Antibody Fv designs against a Massilia polyhydroxyalkanoic acid system protein

The target was the polyhydroxyalkanoic acid system protein from unclassified Massilia, or possibly one domain of it.

Target sequence: MADIQIVQEHKLSPERARAAAQQVADKVAAEFGMECRWDGEDVLRFERSGVEGALTLGEQRAALRIKLGFLMSAFGPAIEAKVADKMKRVFAAA

Starting Fv, with heavy and light chains each numbered sequentially: VH: EVQLQESGPSLVKPSQTLSLTCSVTGDSITSDRWSWIRKFPGNKLEYMGYINIFGDTYYHPSLKSRISITRDTSKNQYYLQLNSVTTEDTATYYCARGLLDYWGQGTSVTVSS VL: DIVLTQSPATLSVTPGDSVSLSCRASQSVFDDLHWYQQKSHESPRLLIKYATESISGIPSRFSGSGSGTDFTLSINSVETEDFGMYFCQQDNRLPETFGGGTKLEIK

Co-folded model of the target and the binder:
Amino acid sequence: MADIQIVQEHKLSPERARAAAQQVADKVAAEFGMECRWDGEDVLRFERSGVEGALTLGEQRAALRIKLGFLMSAFGPAIEAKVADKMKRVFAAA
Amino acid sequence: EVQLQESGPSLVKPSQTLSLTCSVTGDSITSDRWSWIRKFPGNKLEYMGYINIFGDTYYHPSLKSRISITRDTSKNQYYLQLNSVTTEDTATYYCARGLLDYWGQGTSVTVSS
Amino acid sequence: DIVLTQSPATLSVTPGDSVSLSCRASQSVFDDLHWYQQKSHESPRLLIKYATESISGIPSRFSGSGSGTDFTLSINSVETEDFGMYFCQQDNRLPETFGGGTKLEIK
């Protein structure tokens, strides 16, 4: 079972951090066909068959965890590369 | 080195189906997403759709009733099928990888009686 | 759909001039804006990705700036090989869209 973990430091306000998280959600929806929903103000959850994950917003970091089922584990490197790049660009670019 | 090459007919009659092949070398078509783009006379580019690493597809809403994108991973090829063409589908058709960093040479398709 | 408006439509210059090409998005695309060159009878070539990032093998006279809705491609000291079409493209939201292009002509 593959387990993707990404931590991205940020100095964004809560409002801007949520906007950055929404950009990540839009990318994973467009690229990987994932459904995304907010769970409260600080956690963005996303899923599709064989993939589930959460992006948790802290004051100075955003933490992403994605669990891949057995059949999806071969896609882990591709998913991680795309998501890590997007997180870096939207959270660190402020 | 990644290379893409479009192939298919240069002339298609109205109401028929346009079928194109993109052959890929230097990369696996399951390692990225792969797109079809067309350029109309007058230099207007239109993003038509993609097939992603999972084999899921996206189609431009204006085309989704007529378009199909598929792949054959054993041949490292992916395909465009556009049904019920009209003269307005006359364009140069391109295949492209991921961030559109590698493009095929393009194939000119005329839809005419 | 996000509309990308490029201006000017045509730009006539003498080799050695420095020029700027504009792309304006109808809503923010953050830095998901990319620039392409297409010469006659050739495929588009990626020049700049993510608004400002250089591409290996592209001359350093090409640079990009901007974010959000206003983007610029700059060409310092235009060379005769630079004439052709220039397009901006966004992939922030589906459908991905292209600008209408700027034609760079050598006087």

Every structure and every effect on binding described here was predicted by computation, and none was measured.

The first design, light F30S/Y50W, was much less likely to bind than the starting Fv, by the model. Light F30 in CDR-L1 had rested against target Q23, and light Y50 in CDR-L2 against target R89. Serine removed one aromatic surface and tryptophan enlarged the other. No reliable complex emerged, and either change could have been responsible.

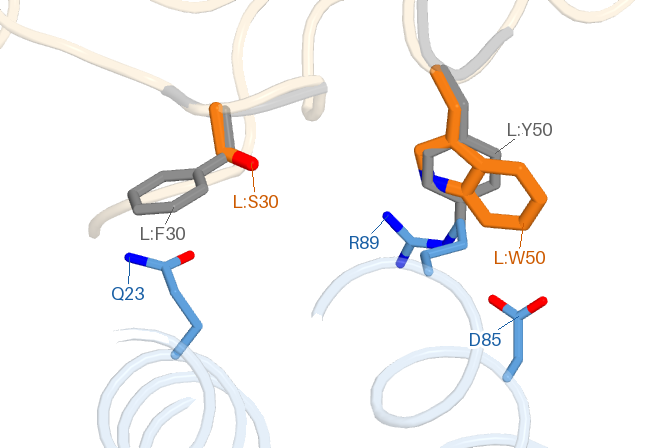
Light F30S/Y50W overlaid on the earlier pose near target Q23, D85 and R89, with old side chains gray, new ones orange and target residues blue. Each close-up shows one of several predicted models, with close polar atoms joined by dashes; the text counts only contacts that most of the models share.

Heavy T57P made the Fv more likely to bind, by the model, and this became the best design so far. Neither threonine nor proline at this CDR-H2 position kept steady contact with the target, so the contacts did not explain the gain. Proline restricts the backbone and may have steadied the neighboring residues that met the target.

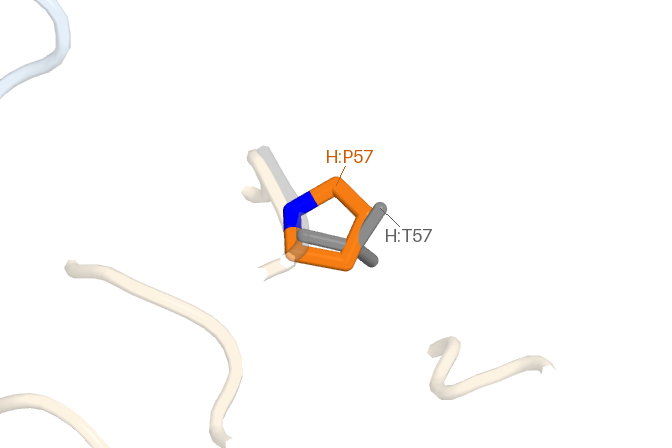
Heavy T57P, with no target residue close enough to be drawn.

With heavy F54Y/D56N, the model rated binding much less likely than for the best design so far. In CDR-H2, heavy F54 had nestled among target F32, R48, M72, F75 and I79, while heavy D56 formed a salt bridge with target R48. The mutations brought a hydroxyl to a largely nonpolar patch and removed the charge beside it. Either could explain why the Fv no longer had a well-defined placement.

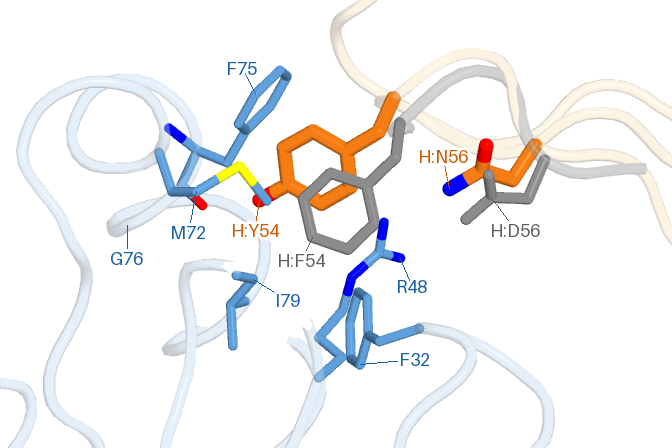
Heavy F54Y/D56N overlaid on the earlier pose near target F32, R48, M72, F75 and I79.

Light E53D/N92L was also far less likely to bind, by the model. Light E53 in CDR-L2 had only grazed target R89, whereas light N92 in CDR-L3 had hydrogen-bonded to target Q23. Aspartate has a shorter reach than glutamate, and a leucine side chain cannot form that hydrogen bond. The predicted arrangement was too uncertain to show which mattered.

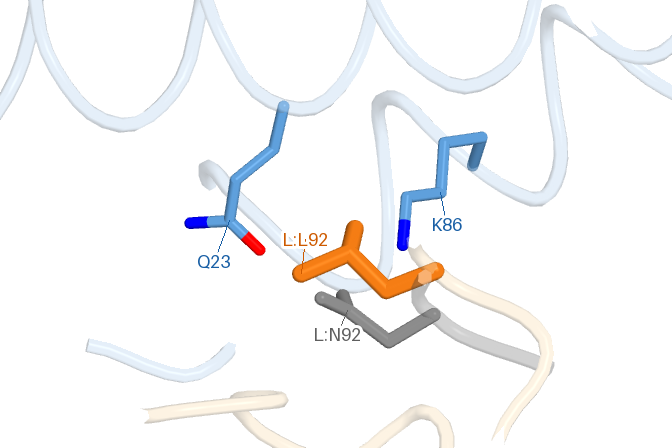
Light N92L beside target Q23 and K86.

For light D32W/Y50S, the modelled likelihood of binding fell sharply. Light D32 in CDR-L1 had made a salt bridge with target K86, and light Y50 had lain against target R89. A bulky neutral ring replaced the acid and a small serine replaced the tyrosine, plausibly leaving this basic helical surface without suitable partners. No dependable binding geometry was found.

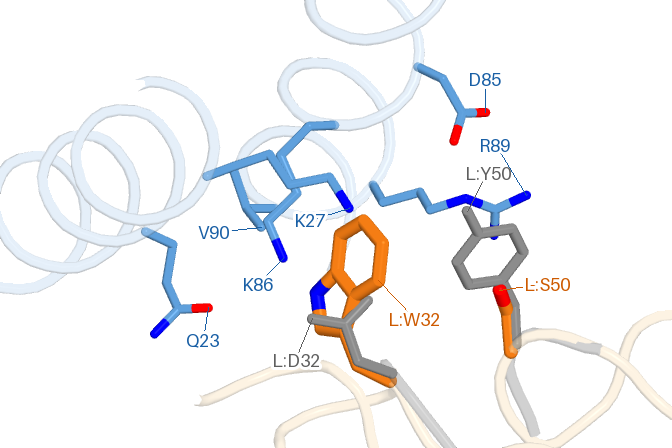
Light D32W/Y50S overlaid on the earlier pose near target K27, D85, K86 and R89.

The model judged light D31N/Y50K much less likely to bind. Both original residues had engaged target R89, light D31 in CDR-L1 through a salt bridge and light Y50 through packing. Neutralizing the acid and adding a lysine probably made this area less welcoming to an arginine, although the complex was too poorly defined to confirm it.

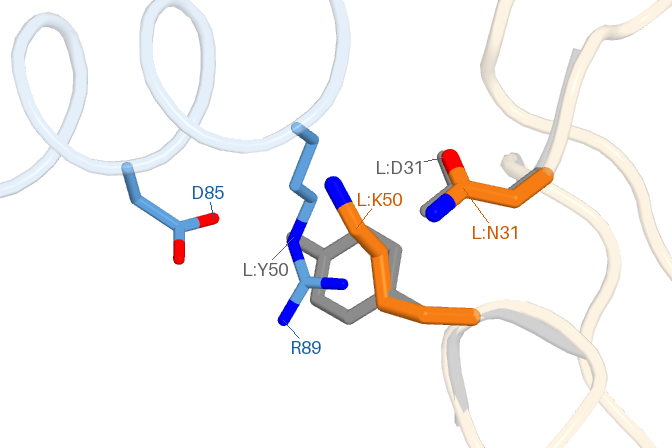
Light D31N/Y50K overlaid on the earlier pose near target D85 and R89.

Heavy R33K with light D32L was, by the model, far less likely to bind. Heavy R33 in CDR-H1 had packed against target E31 and formed a salt bridge with it, and light D32 had paired with target K86. Lysine kept the positive charge, while leucine removed the negative one, chemically the more drastic change. No reliable pose resulted, and the two effects could not be separated.

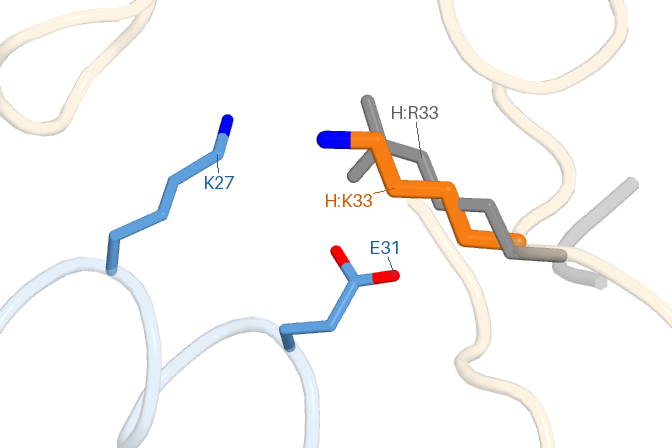
Heavy R33K beside target K27 and E31.

Light F30Y/N92D came out less likely to bind in the model. Light Y30 still leaned on target Q23, but light D92 lost the asparagine's hydrogen bond to that residue and only brushed target Q23 and K27. Nearby, light D91 gained a salt bridge and a backbone hydrogen bond with target K27, while light R93 lost its salt bridge with target D26. The new CDR-L3 contacts apparently did not make up for the old ones.

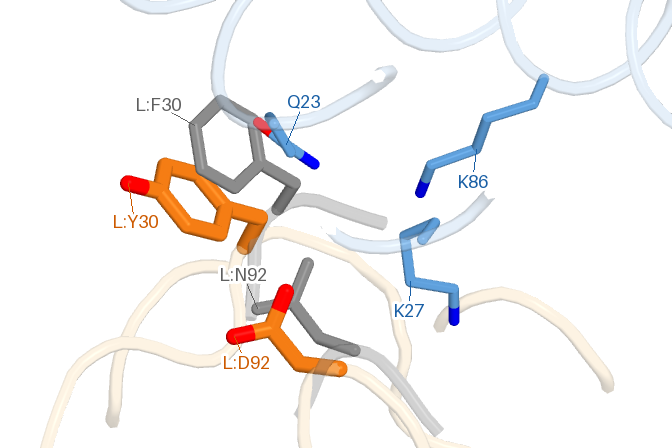
Light F30Y/N92D beside target Q23, K27 and K86.

Combining heavy D56E with light I55M gave an Fv that was more likely to bind, by the model, and it became the best design so far, with heavy T57P retained. Heavy E56 kept the salt bridge to R48 on a target strand, and its extra methylene may have made the reach easier. Light position 55 in CDR-L2 had no lasting target contact before or after. Neither mutation was tested alone, so the gain belonged to the pair.

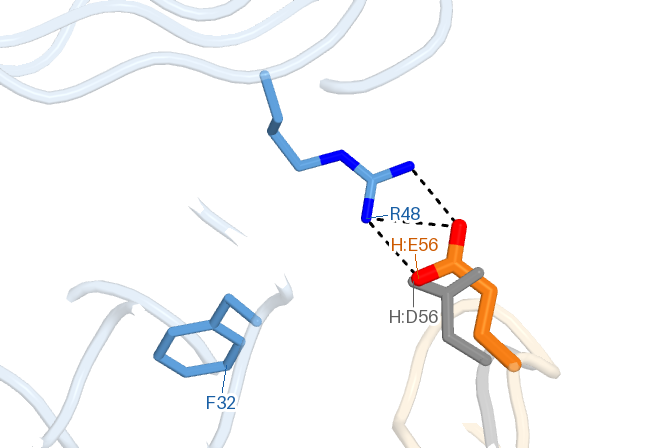
Heavy D56E beside target F32 and R48.

Heavy T30M/F54Y left the Fv much less likely to bind, by the model. Heavy T30 in CDR-H1 had made only glancing contact with target F75, while heavy F54 had packed against target F32, R48, M72 and F75. As in the earlier design with this tyrosine, no firm pose was predicted. The repeat suggested that the hydroxyl suited the patch poorly, though the larger methionine could have contributed.

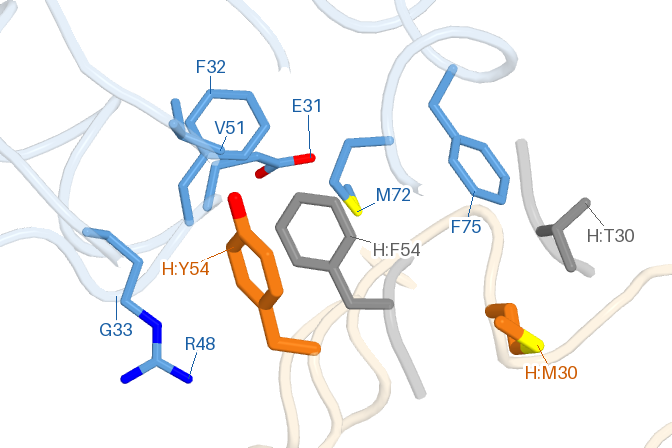
Heavy T30M/F54Y near target E31, F32, R48, M72 and F75.

According to the model, heavy D32E with light F30Y was less likely to bind. Heavy E32 in CDR-H1 preserved the aspartate's salt bridge with target K82, light Y30 preserved the packing against target Q23, and light D91 picked up a salt bridge with target K27. These contacts offered no clear reason for the decline.

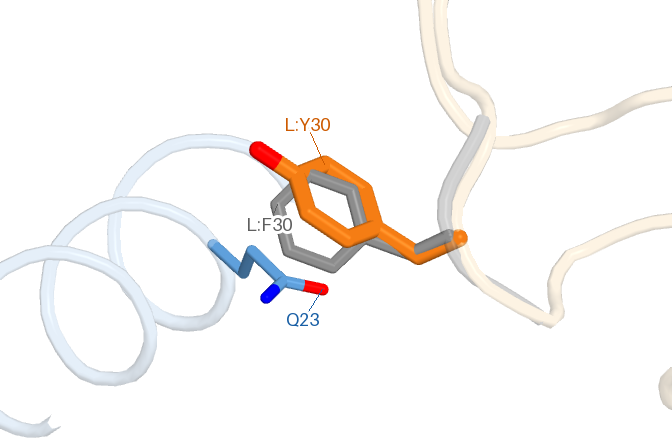
Light F30Y beside target Q23.

Heavy R33K/W34Y was more likely to bind, by the model, and became the best design so far, keeping the earlier accepted mutations. Heavy K33 still packed against target E31 but lacked the arginine's salt bridge, and neither residue at heavy position 34 held a steady target contact. Heavy N52 in CDR-H2 recovered a hydrogen bond to the backbone of target E31 that the starting Fv had made. The pair may have let the loops settle more favorably. Lysine was evidently acceptable here, which cast suspicion on light D32L in the earlier design containing heavy R33K.

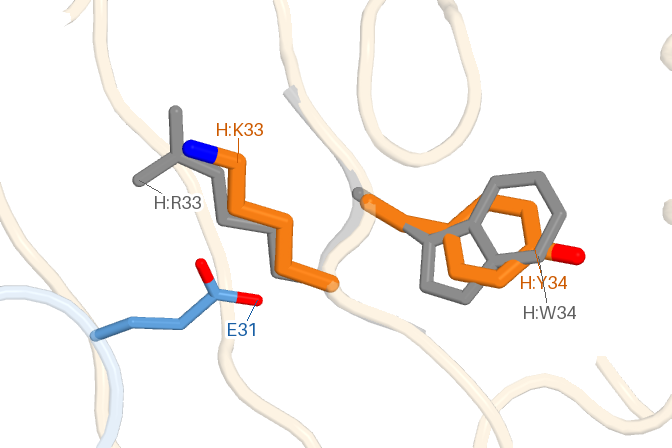
Heavy R33K/W34Y beside target E31.

Modelled binding became less likely with heavy S31T and light F30H. Heavy position 31 in CDR-H1 just skimmed target A78 as either serine or threonine. Light H30 kept the packing against target Q23 and added a hydrogen bond to it, but light N92 lost its own bond to that glutamine. Light D91 gained a salt bridge and a backbone hydrogen bond with target K27. Histidine may have displaced a better-placed partner for target Q23.

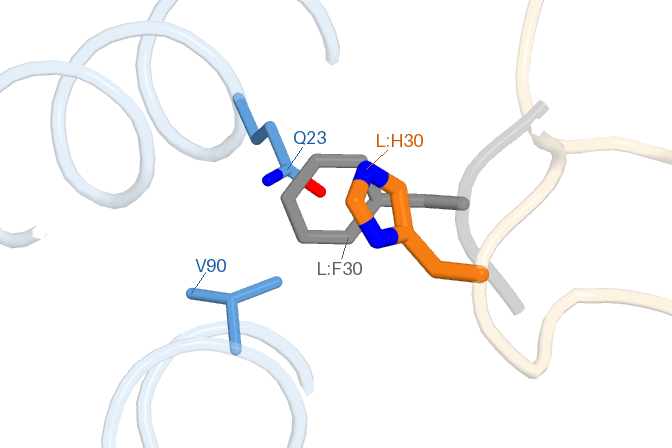
Light F30H beside target Q23 and V90.

The design with heavy F54L and light D32Q was far less likely to bind, by the model. Heavy F54 had covered the patch around target F32, M72 and F75, and light D32 had formed salt bridges with target K86 and R89. Leucine is nonpolar but lacks the broad flat ring, and glutamine is polar but uncharged. Both sites were plausibly weakened, and the Fv found no settled position.

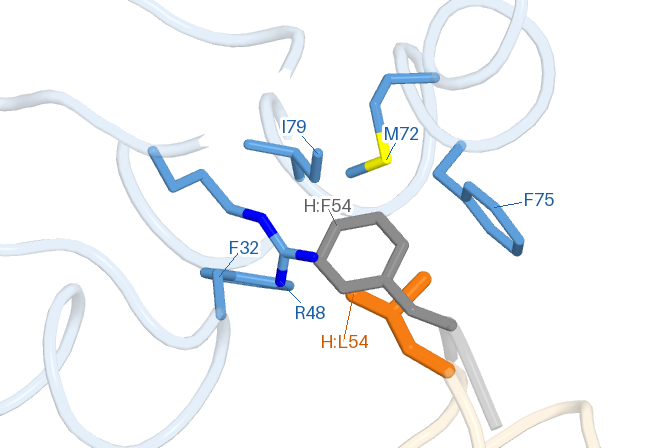
Heavy F54L among target F32, R48, M72, F75 and I79.

Heavy N52D with light L94K made binding much less likely in the model. Heavy N52 had hydrogen-bonded to the backbone of target E31, and light L94 in CDR-L3 had rested on target A30. Aspartate lacks the amide's hydrogen-bond donor and would bring an acid near a glutamate, while lysine would place a charge against a small nonpolar residue. The pose was too uncertain to distinguish these explanations.

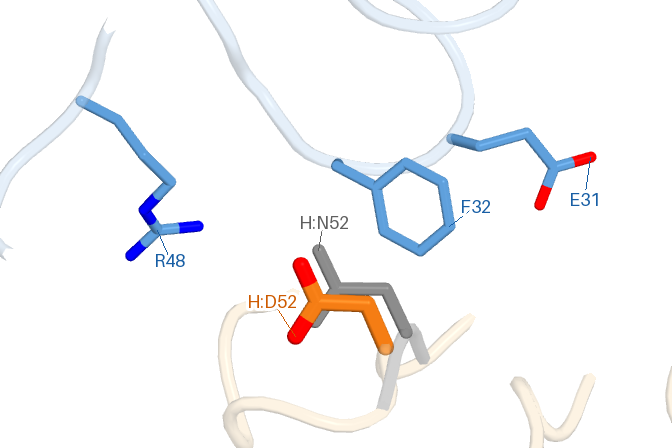
Heavy N52D beside target E31, F32 and R48.

On its own, light F30K was much less likely to bind, by the model. The phenylalanine had packed against target Q23, and with lysine no reliable complex was predicted. A flexible, charged chain was probably a poor substitute for the ring. This fitted the earlier designs, in which tyrosine and histidine kept the packing while the design with serine lost its pose.

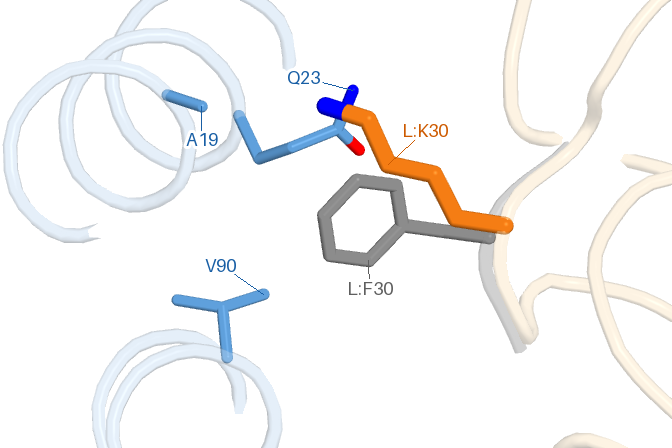
Light F30K overlaid on the earlier pose near target A19, Q23 and V90.

The reversion heavy K33R, together with light F30H, was less likely to bind, by the model. Arginine restored the salt bridge with target E31, and heavy F54 gained packing against target I79. Light H30 lay against target Q23, this time without a hydrogen bond, and light N92 again lost its bond to that residue. Both histidine designs shared this loss, suggesting that it outweighed the contacts gained, though each carried a second mutation.

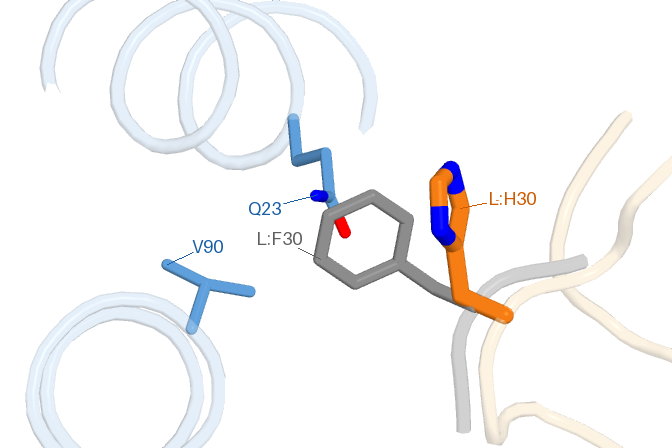
Light F30H beside target Q23 and V90.

Light N92D alone lowered the modelled likelihood of binding. The hydrogen bond to target Q23 disappeared, and the aspartate only grazed target K86. As with light F30Y/N92D, light R93 lost its salt bridge with target D26, while light D91 gained a salt bridge and a backbone hydrogen bond with target K27. Heavy F54 also reached target I79. The aspartate was thus enough to rearrange the CDR-L3 contacts, and the neutral amide appeared to support the better arrangement.

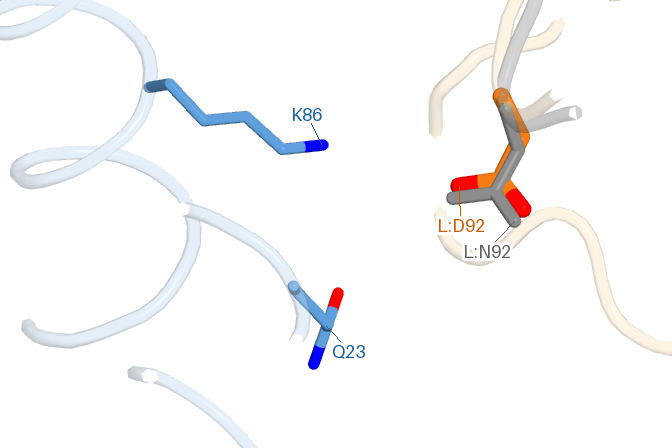
Light N92D beside target Q23 and K86.

The best design overall carried heavy R33K/W34Y/D56E/T57P and light I55M. By the model, it was much more likely to bind than the starting Fv, and its interface was predicted with confidence.

Final Fv: VH: EVQLQESGPSLVKPSQTLSLTCSVTGDSITSDKYSWIRKFPGNKLEYMGYINIFGEPYYHPSLKSRISITRDTSKNQYYLQLNSVTTEDTATYYCARGLLDYWGQGTSVTVSS VL: DIVLTQSPATLSVTPGDSVSLSCRASQSVFDDLHWYQQKSHESPRLLIKYATESMSGIPSRFSGSGSGTDFTLSINSVETEDFGMYFCQQDNRLPETFGGGTKLEIK

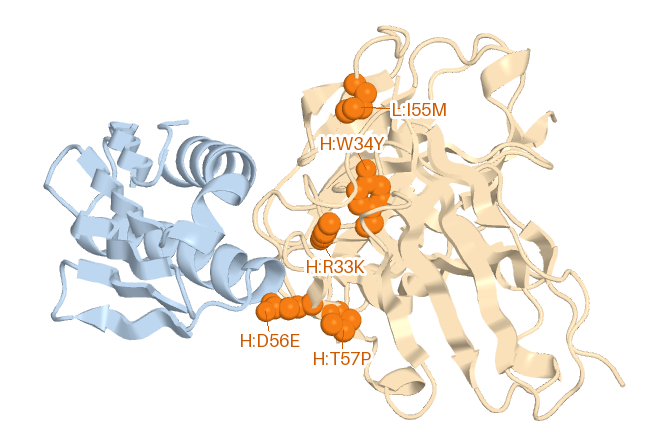
The whole final complex, with the target pale blue, the Fv pale orange and side chains that differ from the start shown as orange spheres.

On the heavy chain, the predictions favored nonpolar side chains against the target's helical patch around F32 and F75, supplied by I53 and F54. They also favored an acid at heavy position 56 for target R48. Heavy Y50 and N52 hydrogen-bonded to the backbone of target A30 and E31, respectively, heavy D32 paired with target K82, and heavy K33 sat against target E31 without needing a salt bridge. Heavy P57 helped without any steady contact.

On the light chain, the predictions favored the acids D31 and D32 and the ring of Y50 facing the basic surface at target K86 and R89. Target Q23 was best served by the ring of light F30 and the amide of light N92, with light R93 pairing with target D26 and light L94 covering target A30.

The clearest changes to avoid, by the model, were lysine at light position 30 and aspartate at light position 92, each unfavorable alone. Evidence from paired mutations also argued against replacing heavy F54, heavy N52, light Y50 or light L94, or neutralizing the acids facing target R48, K86 and R89. New contacts with target K27 appeared only in designs predicted to be less likely to bind.